# Replacements in a minibinder against a DinB-like domain-containing protein

The target was a DinB-like domain-containing protein from Cytophagales.

Target sequence: MKQLTLVLFLTFAGQLYAQDAPKSEFAKDFSPAWTTSTDIAVQVAEAMPENLYDFKPNDSSMTFREQIVHMAYTAYFLTTYFSQENKPAYDQPDMSTNTKEEVVQYLRDNIVKATEKINALSDDQMNEEVKVFSGKMMKRYMAIYFVQDHLTNHRAKANLYIRINNIKPPEYGFF

Starting binder: MSSSNSPEASELIFLLFEHAGGLTAELKRLIKKLAKKTSEEDFIKILKKALKAPDIDAVLEILRKAAADADDDD

Backbone model:
């Protein structure tokens, strides 16, 4: 029992840290950019002090907390939506009463889920035409590419919130 | 908003939240109410109208009116 438990723990821990290898040529080429982008998103979420997590630049903007929760949820929602026939319903959680630590963990967990969706798609699946929100058809890998575009949009906004509060945000790097 | 939303409605909800600049409690409440109280066809029509609104205040006004109309009709 103890030895079996240890083996299961090590296997599970390896999957949490290493992620499954990408199955498609697109995902292999995309993986360094995706990893860099999502690592920066986590660093941005970590860089804002908890007492500033509800900061917003004006009344019409998301708070910093809302930017992080939105990035987390939509990374999962969009990758799942474009990767499978049975589409998820849009249901972003309210995390207004959660701690910073819980919100950052939510971001990490959803990055893992999104990455698993991307890496599980085969070359044939990546080259299938899918309907995107404009109604246009495009290759699935292009829809997946736009998930990173959306993530970049929101992490850039969150990064700006940090600078507005005179805190040095994470360094930008594409590798 | 989860079990009653078609793929088209979910797309429009995503786009509306991007348009509105934030997820207010009122925006979420109105969308949930409309999803429950209106037909899928009417819900999609309402969301498309709201998506064309110029700002969050105009979005909320459209949704408030639609929610009030749904209460009166049903």
């Amino acid at each position: 029992m103890k030895q079996l438990t240890l083996v299961l723990f090590l296997t599970f821990a390896g999957q949490l840290y290493a992620q499954d290898a990408p199955k498609s040529e697109f995902a292999k080429d995309f993986s360094p950019a995706w990893t860099t982008s999502t690592d920066i998103a986590v660093q941005v979420a970590e860089a804002m002090p908890e007492n500033l997590y509800d900061f917003k630049p004006n009344d019409s903007s998301m708070t910093f907390r809302e930017q992080i929760v939105h990035m987390a949820y939509t990374a999962y929602f969009l990758t799942t939506y474009f990767s499978q026939e049975n589409k998820p319903a849009y249901d972003q959680p309210d995390m207004s009463t959660n701690t910073k630590e819980e919100v950052v963990q939510y971001l990490r967990d959803n990055i893992v889920k999104a990455t698993e969706k991307i890496n599980a798609l085969s070359d044939d699946q990546m080259n299938e035409e899918v309907k995107v929100f404009s109604g246009k058809m495009m290759k699935r890998y292009m829809a997946i590419y736009f998930v990173q575009d959306h993530l970049t949009n929101h992490r850039a906004k969150a990064n700006l919130y940090i600078r507005i509060n005179n805190i040095k945000p994470p360094e930008y790097g594409f590798f | 908003m989860s079990s009653s939303n078609s793929p088209e409605a979910s797309e429009l909800i995503f786009l509306l939240f991007e348009h509105a600049g934030g997820l207010t409690a009122e925006l979420k409440r109105l969308i949930k109410k409309l999803a429950k109280k209106t037909s899928e066809e009417d819900f999609i029509k309402i969301l498309k109208k709201a998506l064309k609104a110029p700002d969050i205040d105009a979005v909320l006004e459209i949704l408030r009116k639609a929610a009030a109309d749904a209460d009166d009709d049903d």

All structures and binding outcomes here came from computation, and none was measured.

## N5M + F17L + L23E

Binder loop residue N5 grazed target A89 and Y90. F17, in the first helix, rested on target Y90, and loop residue L23 on target Q92. The predicted verdict was neutral, so the starting binder remained the working design.

M5 and L17 kept the old contacts, while E23 found no lasting partner. Leucine apparently covered Y90 adequately, and the Q92 contact seemed dispensable.

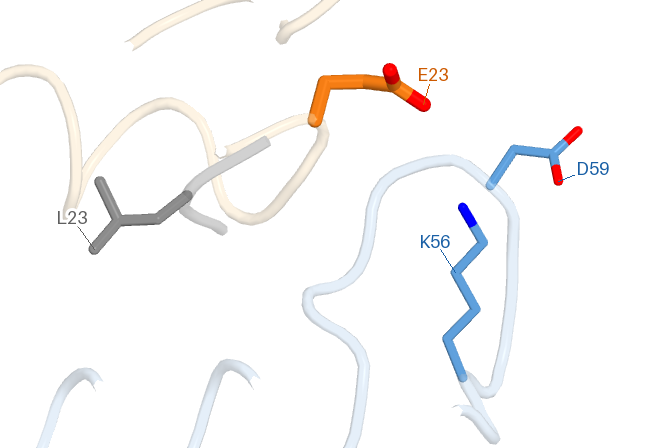
L23E near target K56 and D59, with the old binder overlaid on the new pose; old side chains are gray, new ones orange and target residues blue. These views use one predicted model apiece and draw its polar contacts as dashes; some don't hold up in repeat predictions, and the text doesn't count them.

## S2E + I13A + A20R

In the binder's first helix, I13 lay against target Y90 and A20 brushed target S60; S2 had no regular contact. With these replacements, binding was expected to weaken, and they were dropped.

A13 still reached Y90, R20 only skimmed S60, and E2 stayed free. Binder S10 gained a hydrogen bond to the target P88 backbone, but binder E11 lost its hold on target Y81. Alanine's smaller hydrophobic surface may have loosened the helix, though I13A was not tested alone.

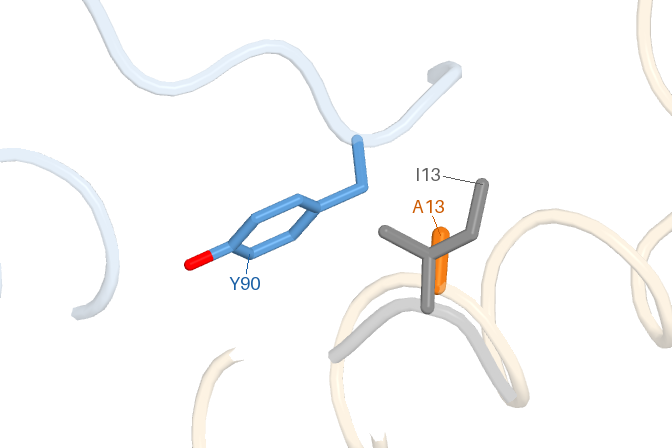
I13A beside target Y90.

## E18L + A20M + L23F

Binder E18, in the first helix, hydrogen-bonded to target H70, H150 and H154. A20 lightly touched target S60, and L23 leaned on target Q92. The model left this mutant far less able to bind, and it was set aside.

No reliable bound arrangement emerged. Leucine cannot hydrogen-bond to histidine side chains, making E18L the likeliest cause among these replacements.

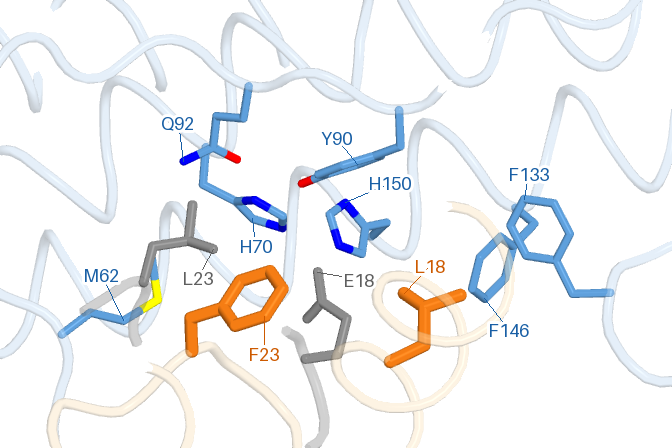
E18L and L23F with target M62, H70, Y90, Q92, F133, F146 and H150.

## F17L + K28E

Binder F17 sat on target Y90, while K28, in the second helix, skimmed target Q92, P93 and D94. The computed result was about even, and neither replacement was kept.

L17 again covered Y90, and E28 hydrogen-bonded to Q92. Binder G22 gained backbone hydrogen bonds with target S60 and S61, while binder L23 left Q92. These gains and losses may have cancelled.

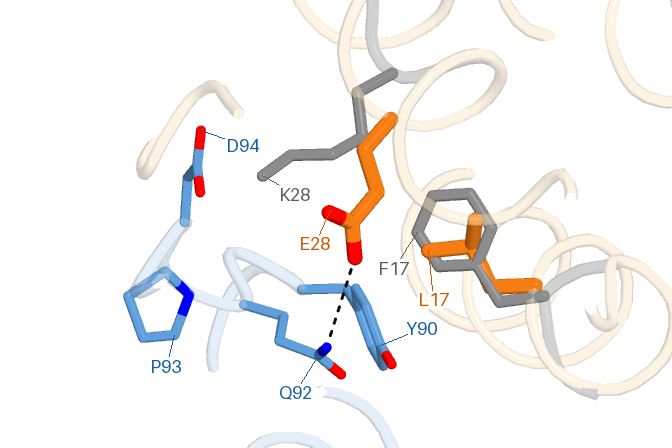
F17L and K28E near target Y90, Q92, P93 and D94.

## F14Y + E18D

Binder F14, in the first helix, nestled among target T74, L78, Y90, F133 and H150, and E18 bonded to the target histidines. With this pair applied, predicted binding fell sharply, so the working design stood.

The mutant could not be placed with confidence. Tyrosine adds a hydroxyl to a largely hydrophobic pocket, and aspartate keeps the charge but shortens the reach. Either could have been responsible.

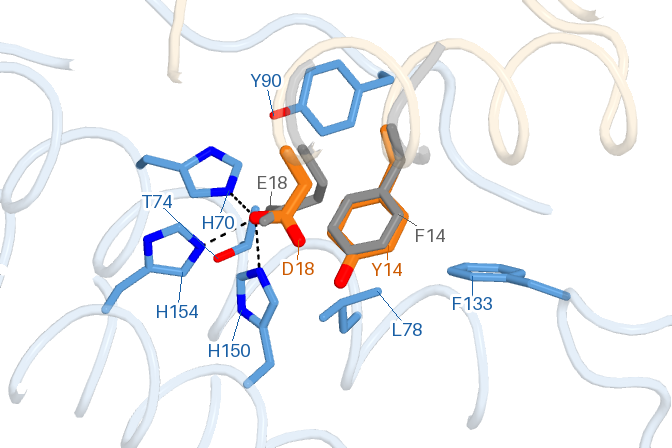
F14Y and E18D among target H70, T74, L78, Y90, F133, H150 and H154.

## F17Y + A25R + K32R

Binder F17 contacted target Y90, whereas A25 and K32, in the second helix, had no stable partners. This mutant was predicted to bind better and became the working design.

Y17 lay on both Y90 and target Q92. R25 formed a salt bridge with target D94 and a hydrogen bond to target S96, while R32 and the unchanged binder K28 formed salt bridges with target D91. Long, positive side chains plausibly suited this acidic loop, although no single replacement could be credited.

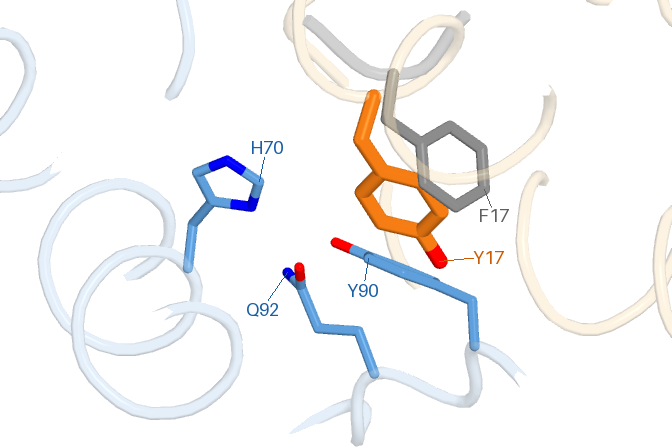
F17Y with target H70, Y90 and Q92.

## E18N + T24K

Binder E18 engaged the target histidines, and T24, in the second helix, just reached target E66. The predicted verdict was a large loss, and the mutant was discarded.

Its position on the target was uncertain. Asparagine can hydrogen-bond but is shorter than glutamate and uncharged, so polarity alone may not have sufficed. Any effect of T24K could not be separated.

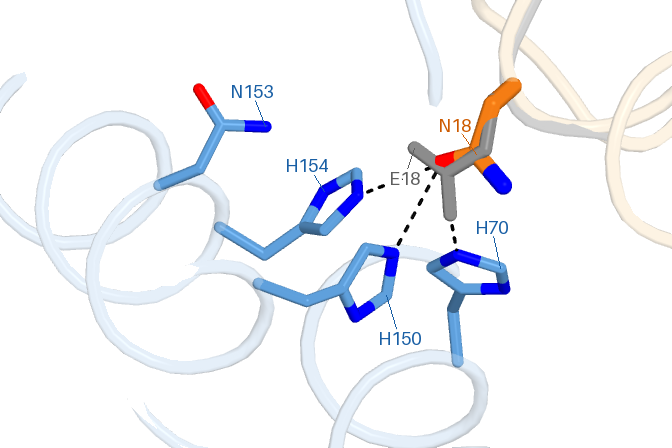
E18N facing target H70, H150, N153 and H154.

## F14D + I56M

Binder F14 filled the pocket around target L78 and F133, while I56, in the binder's fourth helix, grazed target S60. With these replacements, binding was expected to weaken greatly, and neither was retained.

The model found no convincing complex. Exchanging an aromatic ring for a small charged group in hydrophobic surroundings probably cost more than altering the peripheral I56.

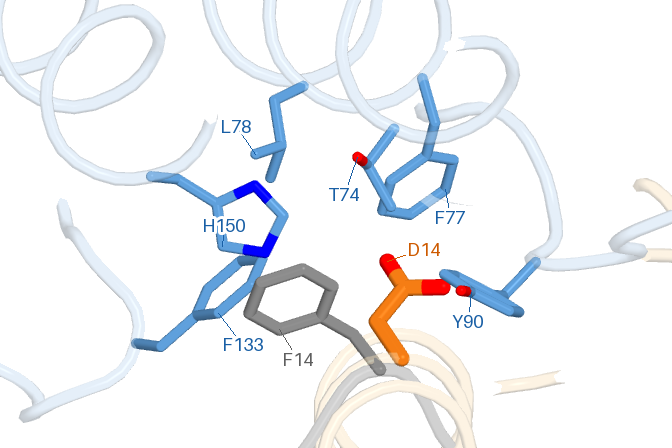
F14D, overlaid on the earlier design's pose, with target T74, F77, L78, Y90, F133 and H150.

## S3Q + Y17M + G21W

Binder S3 had no regular partner, Y17 rested on target Y90 and Q92, and loop residue G21 brushed target S60 and M62. The mutant was computed to be much less able to bind and was not kept.

Q3 stayed free, and M17 retained only Y90. W21 lay against S60 and made a backbone hydrogen bond with target S61. Binder K28 traded its salt bridge with target D91 for a hydrogen bond to the target P93 backbone. The lost contacts may have mattered, as may replacing a flexible glycine with a bulky residue.

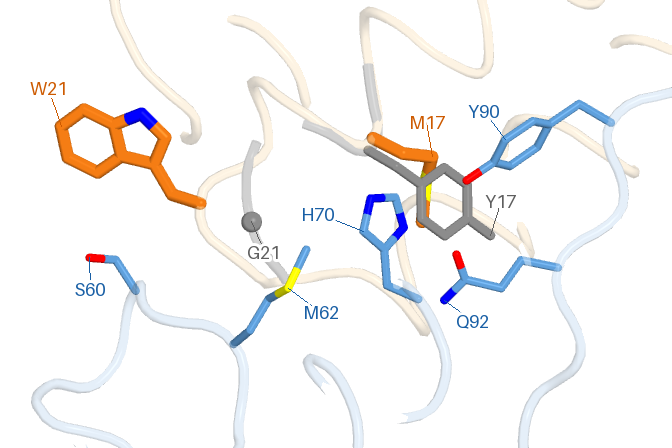
Y17M and G21W with target S60, M62, H70, Y90 and Q92.

## E11F + E18H

Binder E11, in the first helix, hydrogen-bonded to target Y81 and lay against it and target F133. E18 held the target histidines. The predicted verdict was a heavy loss, leaving the working design unchanged.

No dependable pose resulted. Phenylalanine could not keep the hydrogen bond to Y81, and histidine was probably a poor substitute for a carboxylate facing other histidines.

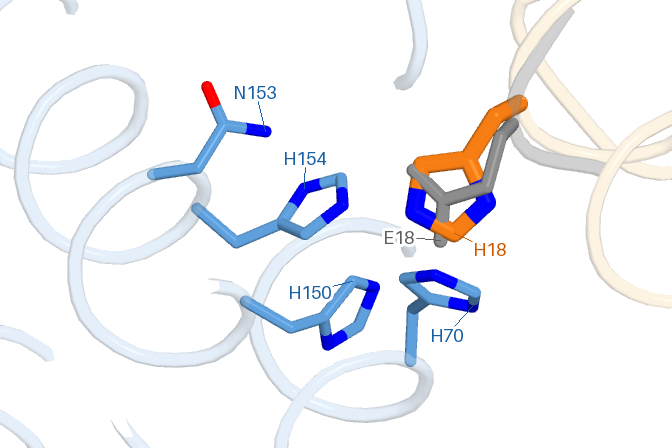
E18H near target H70, H150, N153 and H154.

## P7V + E18M + T24P

Binder P7, early in the first helix, touched target K87 and made a backbone hydrogen bond to target Y81. E18 bonded to the target histidines, and T24 skimmed target E66. With these applied, modelled binding dropped steeply, and the mutant was rejected.

The binder had no well-defined placement. Methionine offers length without a carboxylate, which may explain the result, though moving a proline could also have disturbed the helices.

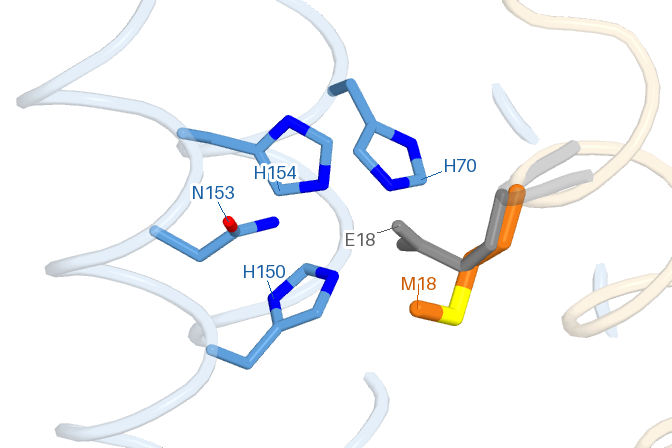
E18M, overlaid on the earlier design's pose, with target H70, H150, N153 and H154.

## I13V + E18A

Binder I13 leaned on target Y90, and E18 reached the target histidines. This mutant was predicted to be far less able to bind and was dropped.

The bound structure was again unreliable. Valine trims only one carbon, whereas alanine removes the whole acidic group, so E18A was the stronger suspect.

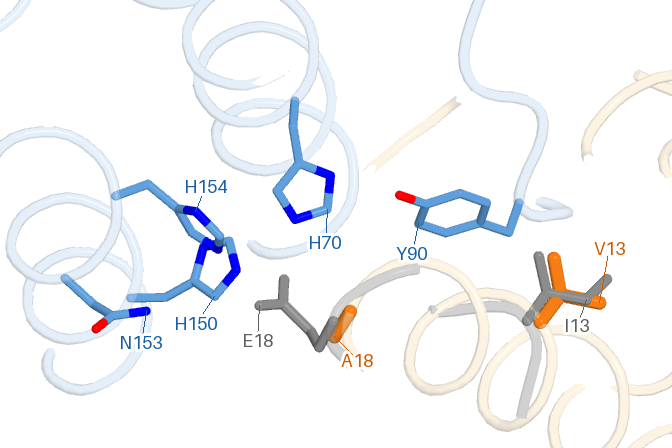
E18A and I13V, overlaid on the earlier design's pose, with target H70, Y90, H150, N153 and H154.

## E18L + K28R

Binder E18 bonded to the target histidines, while K28 formed a salt bridge with target D91 and a hydrogen bond to the target Q92 backbone. The computed verdict was a large loss, and the working design stayed.

No trustworthy complex formed in the model. Since arginine preserves the positive charge, the evidence pointed again to the missing glutamate.

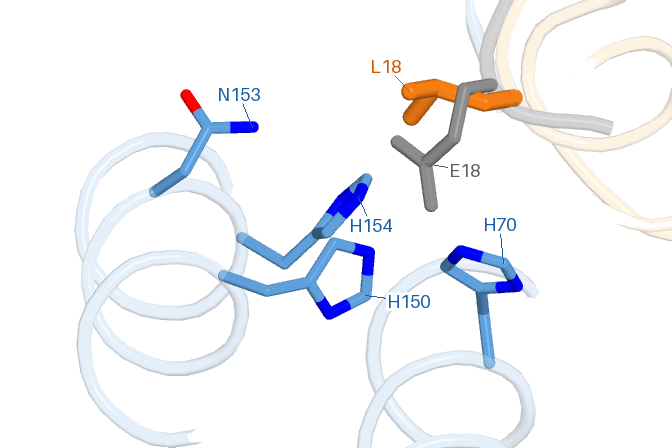
E18L, overlaid on the earlier design's pose, with target H70, H150, N153 and H154.

## L23Y + D74N

Binder L23 now only grazed target E66, and the C-terminal D74 had no lasting contact. With this pair applied, binding was expected to strengthen, and the mutant became the working design.

Y23 lightly touched target D59 and S60, while N74 remained free. Binder G22 gained backbone hydrogen bonds with target S60 and S61, and binder K28 settled against target D94. The loop may have seated better, but the same G22 bonds had appeared in a neutral mutant, so they did not fully explain the result.

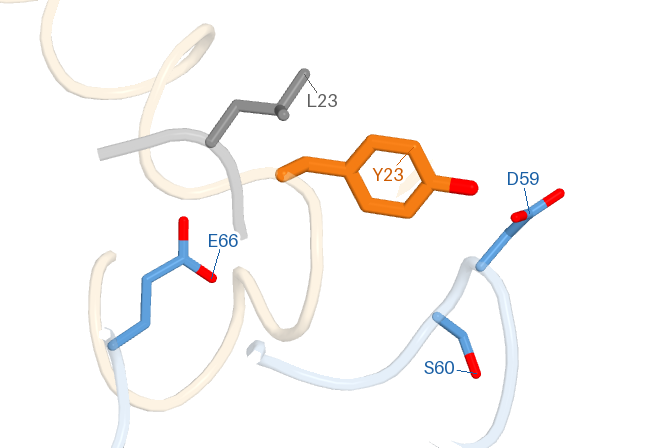
L23Y near target D59, S60 and E66.

## P7L + E11Y

Binder P7 rested on target K87, and E11 hydrogen-bonded to target Y81 while contacting it and target F133. The model left this mutant much less able to bind, and it was set aside.

L7 touched both Y81 and K87. Y11 lay on F133 and hydrogen-bonded to its backbone but no longer engaged Y81, and binder K28 came off target D94. The glutamate's bond to Y81 may have been worth more than the new contacts, though losing the proline could also have contributed.

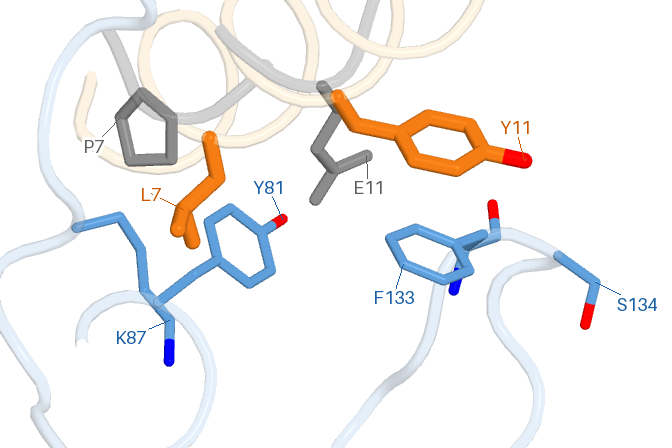
E11Y and P7L with target Y81, K87, F133 and S134.

## S10M + Y17N

Binder S10, in the first helix, fitted against target F77, A89 and Y90 and hydrogen-bonded to the Y90 backbone. Y17 covered target Y90 and Q92. The predicted verdict was a major loss, and neither replacement was adopted.

M10 touched target Y81, A89 and Y90 without the hydrogen bond, and N17 kept only Y90. Binder F14 gained target F146, but binder P7, E11 and K28 lost their packing against target K87, Y81 and D94, respectively. Methionine may have displaced the helix, while asparagine offered Y90 little hydrophobic surface.

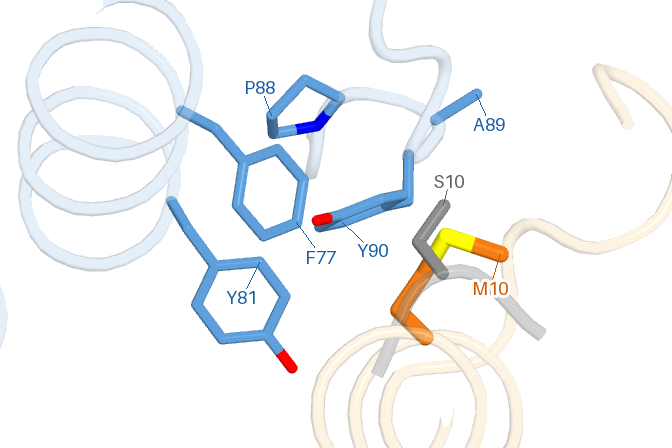
S10M with target F77, Y81, P88, A89 and Y90.

## S3L + I56P

Binder S3, in the N-terminal loop, brushed target A89, and I56 by now had no regular target contact. With these replacements, predicted binding strengthened, and the mutant became the working design.

L3 lay against target D91, while P56 stayed off the interface. Binder G22 exchanged its bonds with target S60 and S61 for a backbone hydrogen bond to target K56. Binder Y23 settled on target S60, and binder T24 on target E66. Leucine may have added useful surface, or proline may have shifted the fold indirectly.

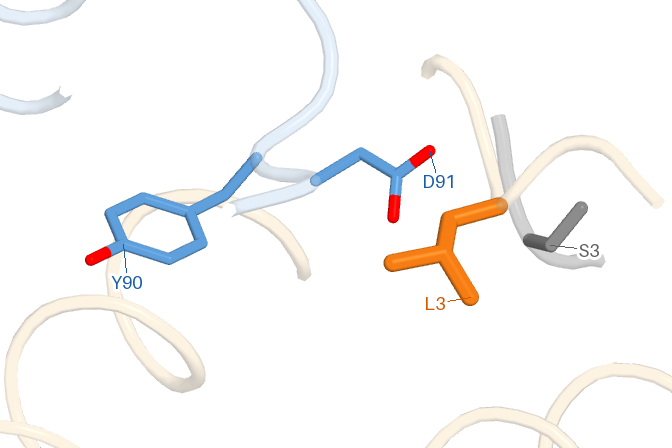
S3L beside target Y90 and D91.

## S2P + D69E

Neither binder S2, near the N-terminus, nor D69, in the fourth helix, held a stable target contact. The mutant was predicted to be about as able to bind as the working design and was not adopted.

P2 only skimmed target D91, and E69 remained free. Both positions probably lay too far from the core interface to matter much.

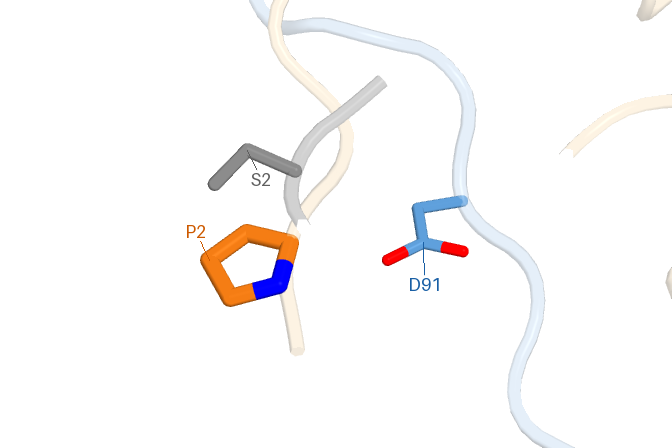
S2P near target D91.

## The final design

The best design carried S3L + F17Y + L23Y + A25R + K32R + I56P + D74N. It was predicted to bind far better than the starting binder, with a confidently modelled interface.

Final sequence: MSLSNSPEASELIFLLYEHAGGYTRELKRLIRKLAKKTSEEDFIKILKKALKAPDPDAVLEILRKAAADADDDN

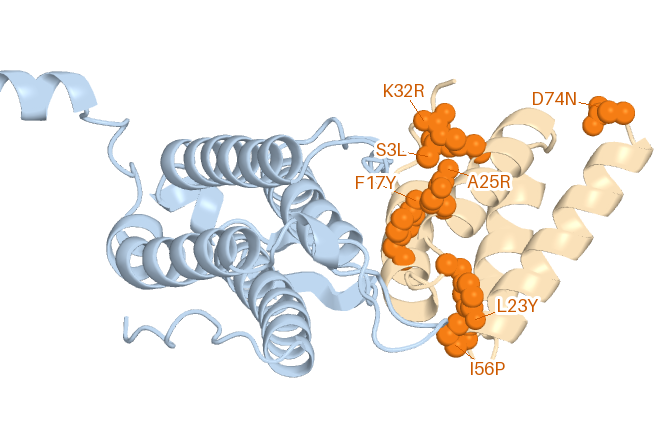
The final complex, with the target in pale blue, the binder in pale orange and side chains that differ from the start as orange spheres.

## What the target wants from a binder

The predictions favored a first helix anchored by glutamate at binder position 18, facing target H70, H150 and H154, and phenylalanine at 14, in the pocket around target L78 and F133. Every mutant altering either was predicted to be far worse, although each carried other replacements too.

Along that helix, the models favored keeping P7 by target K87, a small hydrogen-bonding serine at 10, and glutamate at 11 for target Y81. Target Y90 appeared to suit substantial hydrophobic side chains at binder positions 13 and 17. Leucine could stand in for phenylalanine at 17, and tyrosine also reached target Q92.

Around this core, the predictions favored positive residues at binder positions 25, 28 and 32, opposite target D91 and D94. Leucine at 3 and tyrosine at 23 added edge contacts, though their benefits were never isolated. The results argued against shortening or neutralizing binder E18, making position 14 polar, shrinking 13 to alanine, or adding bulk at 10, 11 or 21.